# Substitutions in a nanobody designed against L-rhamnose mutarotase

The target, a bacterial L-rhamnose mutarotase: MARFGFKMQLRSEDVIEEYERLHRAVDADVLEAHTRSGISNYSIFRSGLDLFARLEADDPHASIAKLKSEPVMEGWFAKTNPLMAVDENNTPKMTEIPEIFYMA

The starting nanobody, numbered sequentially along the chain: QVQLQESGGGLVQAGGSLRLSCTTSGFTFGDLVVSWFRQAPGEEREFVGRIFAADGDTRYADSVKGRFTISRDNAKNTFYLQMNSLKTEDTAVYYCAATRRSNLQLYWGQGTQVTVSS

Folding the sequences together gives this model.
Amino acid sequence: MARFGFKMQLRSEDVIEEYERLHRAVDADVLEAHTRSGISNYSIFRSGLDLFARLEADDPHASIAKLKSEPVMEGWFAKTNPLMAVDENNTPKMTEIPEIFYMA
Amino acid sequence: QVQLQESGGGLVQAGGSLRLSCTTSGFTFGDLVVSWFRQAPGEEREFVGRIFAADGDTRYADSVKGRFTISRDNAKNTFYLQMNSLKTEDTAVYYCAATRRSNLQLYWGQGTQVTVSS
């Protein structure tokens, strides 16, 4: 299992409540898609508009690609993508960040 | 914009070999992670393997380990899936897909059909 960190950003303060509401009751089929893709120990932390996430997988890049290929995820992203800040290509920001410290 | 195009699919007998290509454009080279997927009729997409463009590091699904090899040609912005010892269960549409480490959004090619006859 490898640890993997990434950051995202909400587009404005007025979407914070909706973003958190969606994550309090994630649909079971969306959770199953994450597990099926080999993802575990997945947390999202928020500070202002910034989102910091970590997950574990044997191969995080493969697992993220597999997750994003799942048809069930289209419905979920239709709910969350409109809440996100976008990059220069008008796609939601999702940037890998390095782990600089770990203690078991 | 990231753009991906697969080629090299076709009909091949079991035990044979085939090489697929994925030509990419619109990238910063060292940022790219390329994955291969396949989808047989009536089945979900299956992960085949992936390669990091920067260092060539690869990982494979268990179902293809030892038979399939992913490689890259940096000068041509092209990635390859070499498929050896093909089996009828390898019949599928094969897709290349890419993410960037700077943005993990997934981009897909259009797919290329591989048919393995007995």

Nothing here was measured; every structure and every effect on binding is a prediction.

## Round 1: R101K

R101K, in CDR3, left predicted affinity about the same, and the baseline stood. Lysine kept the backbone hydrogen bond to target E96 but lost arginine's salt bridge with it, suggesting that the bridge was dispensable.

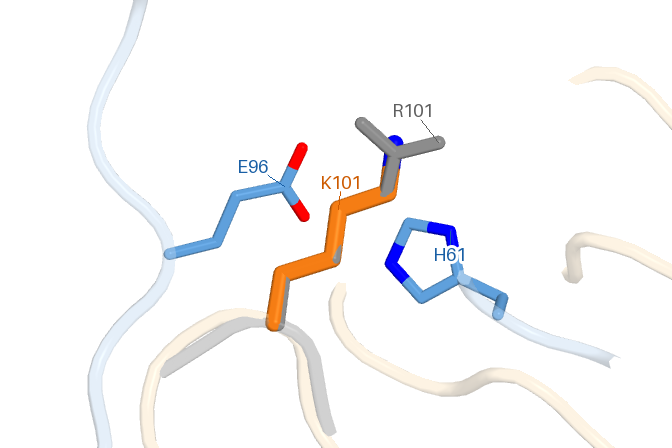
R101K near target H61 and E96, with the old side chain gray, the new one orange and target residues blue. Throughout, dashed lines are the polar contacts of just the one model drawn; the text goes by what most predictions agree on, which may be fewer bonds.

## Round 2: Q105N

The CDR3 substitution Q105N was favored by the calculation and became the baseline. Both amides rested against target T91 and hydrogen-bonded to the P92 backbone, so the contacts do not explain the preference for the shorter one.

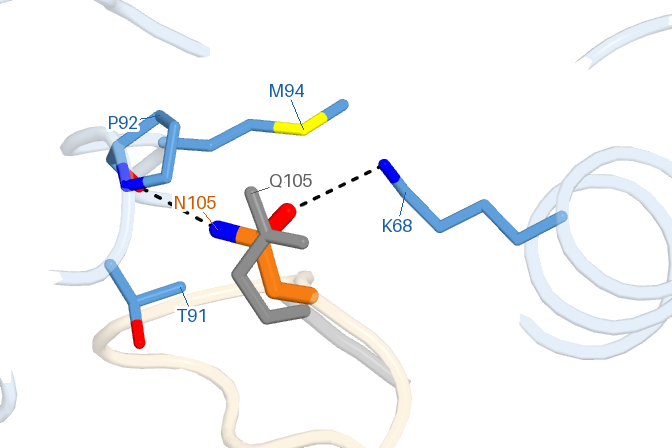
Q105N beside target K68, T91, P92 and M94.

## Round 3: R100Y

R100Y, also in CDR3, gave a far poorer predicted binder and was dropped. Arginine had formed a salt bridge with target D87, whereas neutral tyrosine found no lasting partner. Binder N103 also lost its hydrogen bond to target P92, hinting at a wider disturbance of the loop.

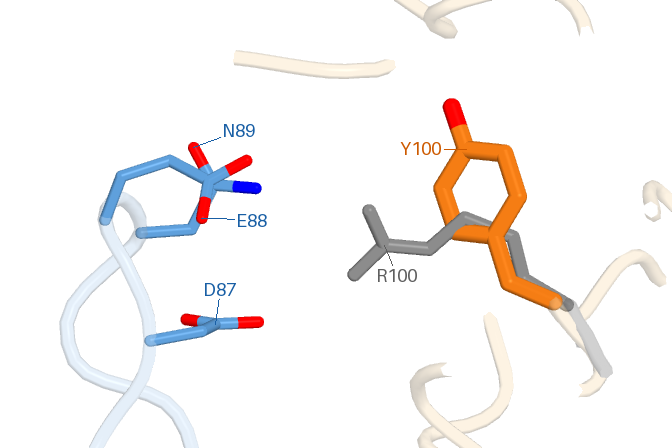
R100Y near target D87, E88 and N89.

## Round 4: L104N

L104N was expected to reduce affinity sharply and was discarded. This CDR3 leucine had nestled against target F4, F6 and M94 while pairing backbones with M94. With asparagine, the nanobody could not be placed reliably, probably because a polar amide suits that greasy patch poorly.

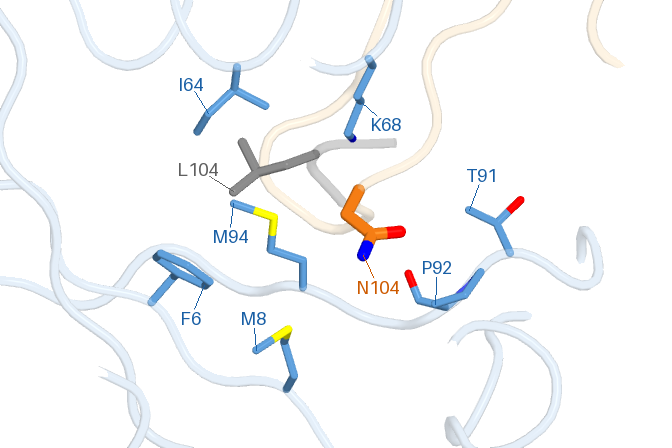
L104N among target residues including F6, I64 and M94.

## Round 5: L104H/N105Q

L104H/N105Q was strongly disfavored by the calculation, leaving the baseline in place. No dependable binding geometry emerged. Histidine put another polar group at the position facing the target's hydrophobic patch, while glutamine undid round 2, so either could have contributed.

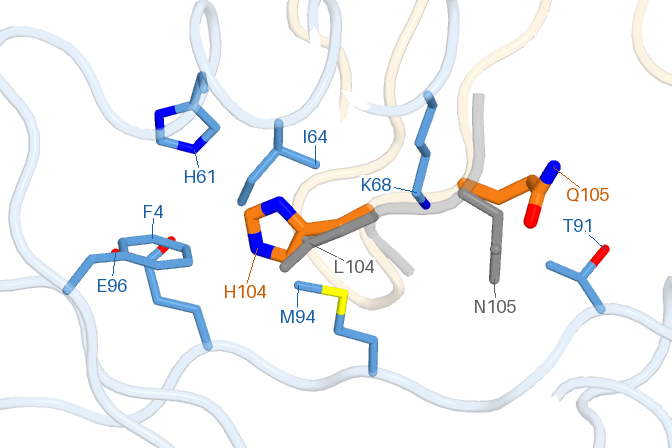
L104H/N105Q with target residues including F4, T91 and M94.

## Round 6: V33I/T99S

V33I/T99S, spanning CDR1 and CDR3, made a better predicted binder, and both were carried forward. The larger isoleucine kept valine's contact with target H61, while serine gave up threonine's faint one. Binder R100 gained a salt bridge with target E88, and binder L104 reached target I64. Neither substitution can be credited alone.

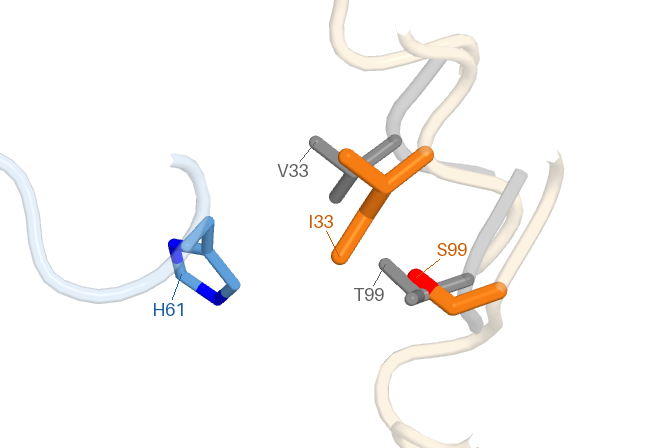
V33I/T99S around target H61.

## Round 7: I33N/N105D

I33N/N105D was expected to reduce affinity greatly and was not kept. The modelled complex was too uncertain to read. Possibly asparagine weakened CDR1's packing against target H61, or aspartate, lacking an amide donor, could not maintain CDR3's hydrogen bond to the target's P92 backbone.

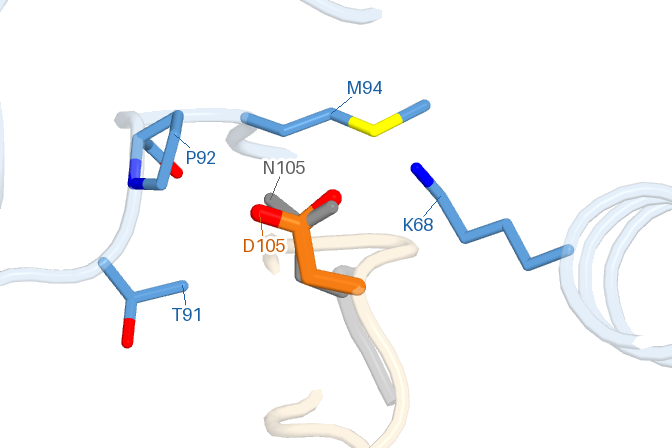
N105D laid onto the earlier design's pose, near target K68, T91, P92 and M94.

## Round 8: L106D/Y107S

The CDR3 pair L106D/Y107S yielded a poorer predicted binder and was set aside. Aspartate kept leucine's contact with target A65 but not K68, and serine lost tyrosine's hydrogen bond to target T91. Binder R100 also lost its salt bridges. New ones from framework E44 to target R36 and K66 apparently did not compensate.

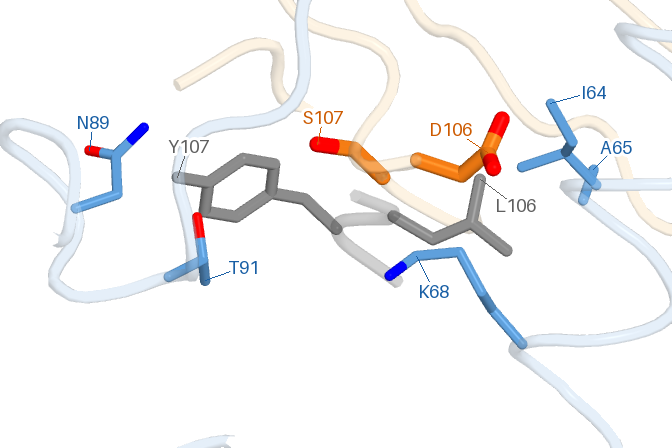
L106D/Y107S near target residues including A65, K68 and T91.

## Round 9: D31R/L106P

D31R/L106P was expected to enhance affinity, and both joined the baseline. CDR1 position 31 had no stable target contact before or after, while proline preserved leucine's packing against A65 and K68 on the target helix. In the framework, F37 reached target A62 and E44 bridged to target R36 and K66. Those gains also appeared in round 8, so they cannot explain the result alone.

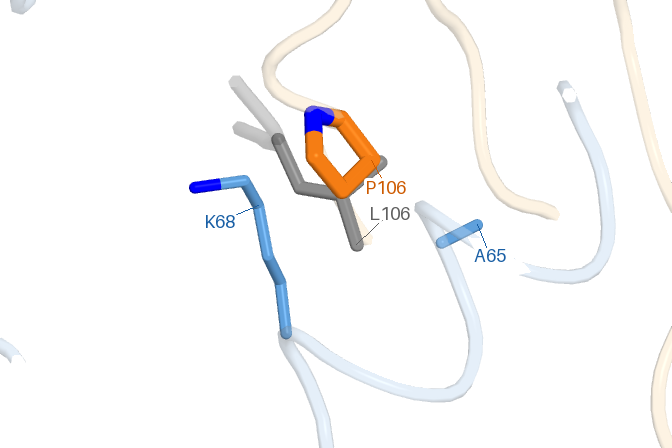
L106P beside target A65 and K68.

## Round 10: V34M/R100T

V34M/R100T was neither favored nor disfavored, and was not adopted. CDR1 position 34 had no steady contact with either side chain. By now binder R100 only grazed target D87 and N89, which may be why threonine's loss of contact was tolerated when tyrosine's in round 3 was not.

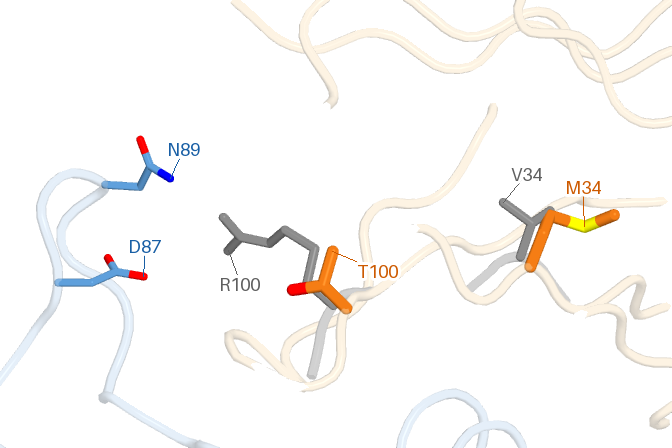
V34M/R100T shown with target D87 and N89.

## Round 11: A54S

With A54S in CDR2, predicted affinity hardly moved and the baseline stayed. Neither residue engaged the target, so the added hydroxyl presumably had nothing to offer.

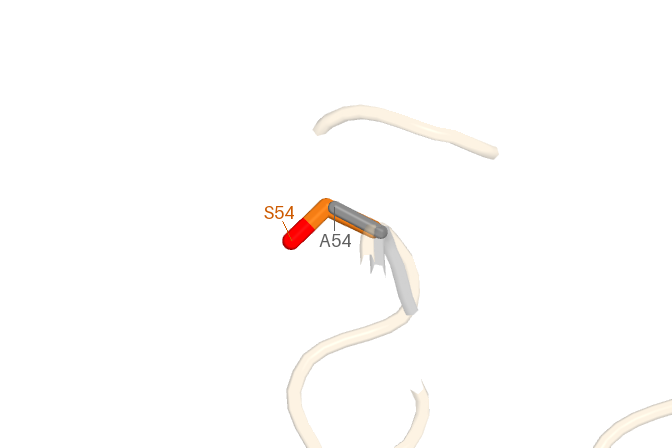
A54S, with no target residue close enough to draw.

## Round 12: R101E

R101E was disfavored by the calculation and dropped. The backbone hydrogen bond to target E96 survived, but the salt bridge gave way to neighboring negative charges. Since lysine had lost that bridge harmlessly, repulsion is the likelier cause.

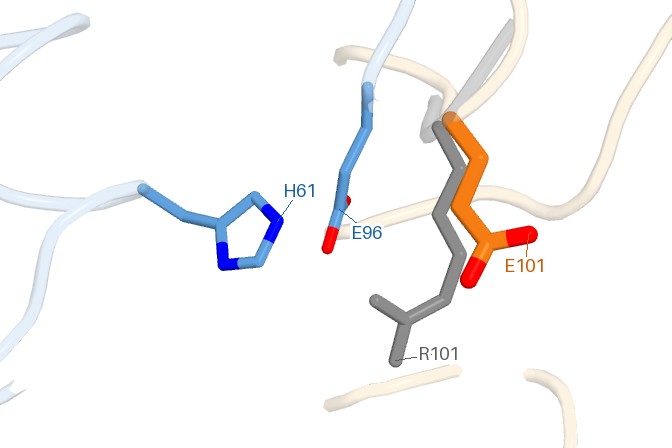
R101E near target H61 and E96.

## Round 13: A97L/N105Q

A97L/N105Q, both in CDR3, produced a much poorer predicted binder and was rejected. Leucine pressed against target A65, which alanine had only brushed. Glutamine kept the hydrogen bond that asparagine now made to target K68, but lost T91 and P92. Framework R45, R59 and W108 also shed contacts, suggesting that the added bulk shifted the fit.

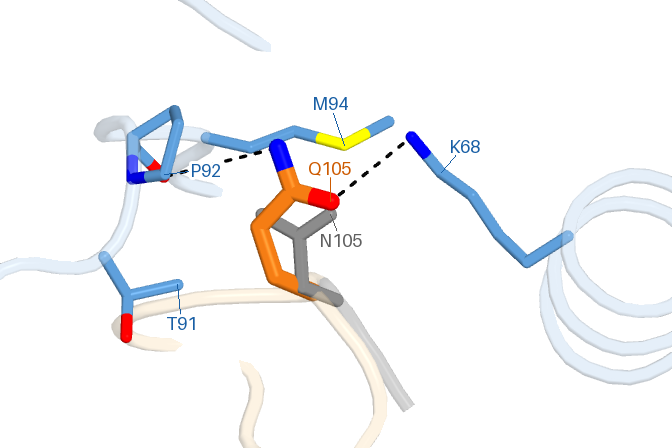
N105Q beside target K68, T91, P92 and M94.

## Round 14: I33T

In CDR1, I33T was expected to reduce affinity, so isoleucine stayed. Threonine still lay against target H61, but being smaller and more polar, it may have covered the ring less well.

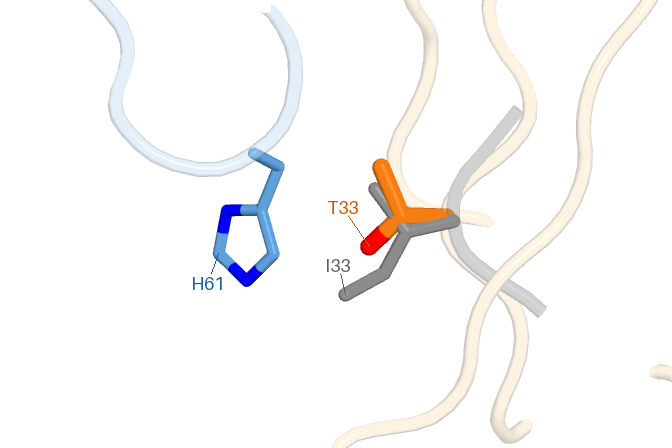
I33T next to target H61.

## Round 15: R101L/S102R

R101L/S102R was heavily disfavored by the calculation and went no further. Leucine scarcely reached target E96, losing both the salt bridge and the backbone pairing, while position 102 kept its backbone hydrogen bond to target T95. Binder N103 also let go of target P92, so CDR3 may have loosened along the target loop.

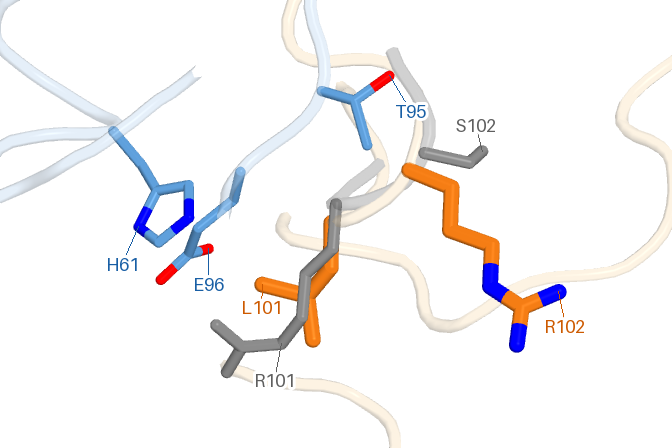
R101L/S102R near target H61, T95 and E96.

## Round 16: S102K

S102K gave a comparable predicted binder and was not retained. This CDR3 position bonded to target T95 through its backbone, which probably explains why a long, charged side chain served as well as serine.

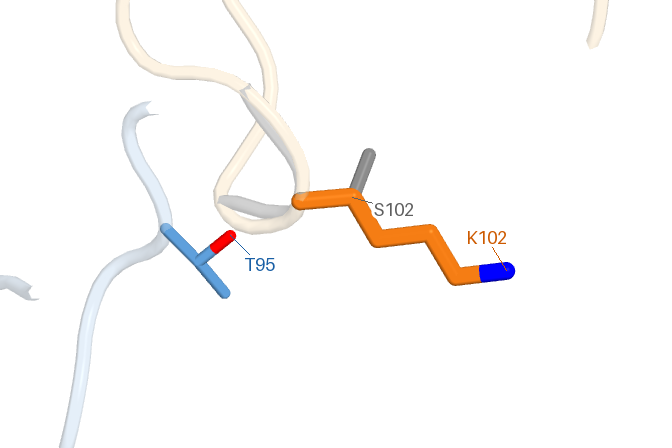
S102K beside target T95.

## Round 17: N105E/P106L

N105E/P106L was a far poorer predicted binder, and the baseline held. Glutamate formed a salt bridge with target K68 and still touched T91, but lost the P92 backbone hydrogen bond, as expected for a side chain with no donor. Leucine kept proline's contacts with target A65 and K68 but reversed part of round 9, so the blame cannot be apportioned.

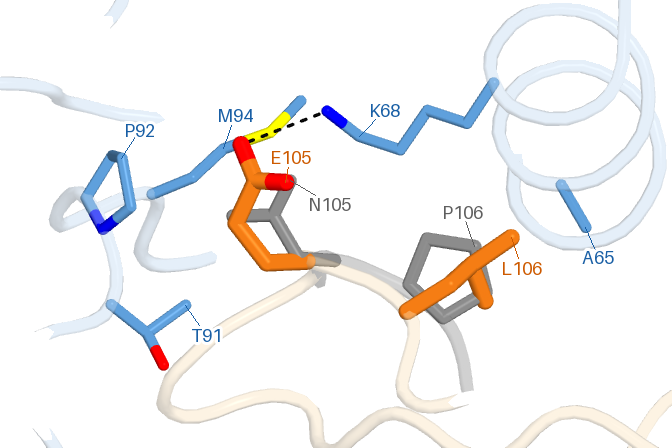
N105E/P106L among target A65, K68, T91, P92 and M94.

## Round 18: A97V

A97V, at the base of CDR3, made little difference to expected affinity and was left out. Valine sat more fully against target A65, but framework F37 lost its contact there, one of several exchanges that may have cancelled out.

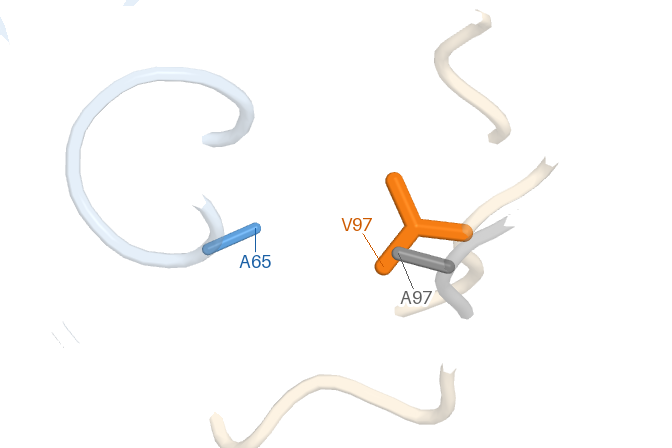
A97V next to target A65.

## Round 19: L104G

L104G was expected to reduce affinity severely and was discarded. No trustworthy pose was found. Glycine removed the side chain that had lain against target F4, F6, M94 and E96, and may also have made CDR3 floppier.

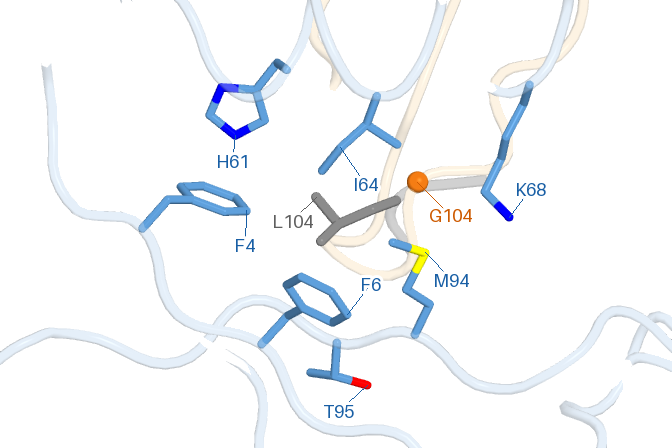
L104G laid onto the earlier design's pose, near target residues including F4, F6 and M94.

## The final design

The best design was the baseline from round 9, carrying D31R/V33I/T99S/Q105N/L106P. It was a far better predicted binder than the starting nanobody, with a confidently modelled interface.

Its sequence: QVQLQESGGGLVQAGGSLRLSCTTSGFTFGRLIVSWFRQAPGEEREFVGRIFAADGDTRYADSVKGRFTISRDNAKNTFYLQMNSLKTEDTAVYYCAASRRSNLNPYWGQGTQVTVSS

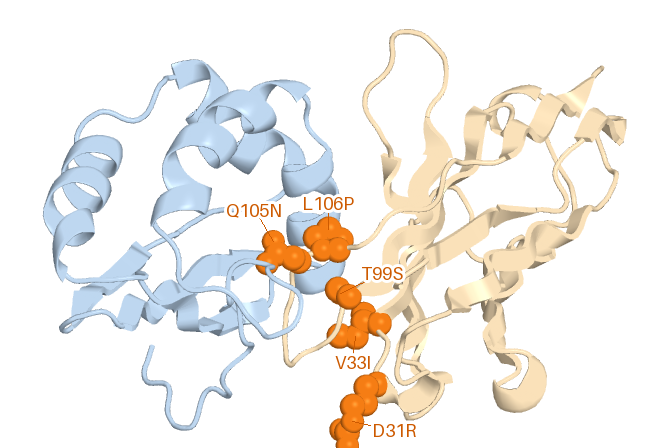
The whole final complex, with the target pale blue, the binder pale orange and side chains that differ from the start as orange spheres.

## What this target wants

The predictions favor a CDR3 that follows the target loop from T91 to E96 through hydrogen bonds involving the backbone. The clearest preference is for leucine at binder position 104, against target F4, F6 and M94. At binder position 105 they favor asparagine, a short, neutral amide that reaches target K68 and the P92 backbone. Arginine or lysine suits binder position 101, opposite target E96, while 102 accepts serine or lysine.

Along the target helix, the predictions favor nonpolar side chains: binder I33 against H61, and binder P106 against A65 and K68, although proline was never tested alone. Binder F37, F47, F52 and W108 also cover this helix, while binder E44, R50 and R59 supply salt bridges; none of these was varied.

The calculations argue against polar residues or glycine at binder position 104, a negative charge at 101, small polar residues at 33, and tyrosine at 100. Acids at 105 or 106 also look unpromising, though each appeared only alongside another substitution.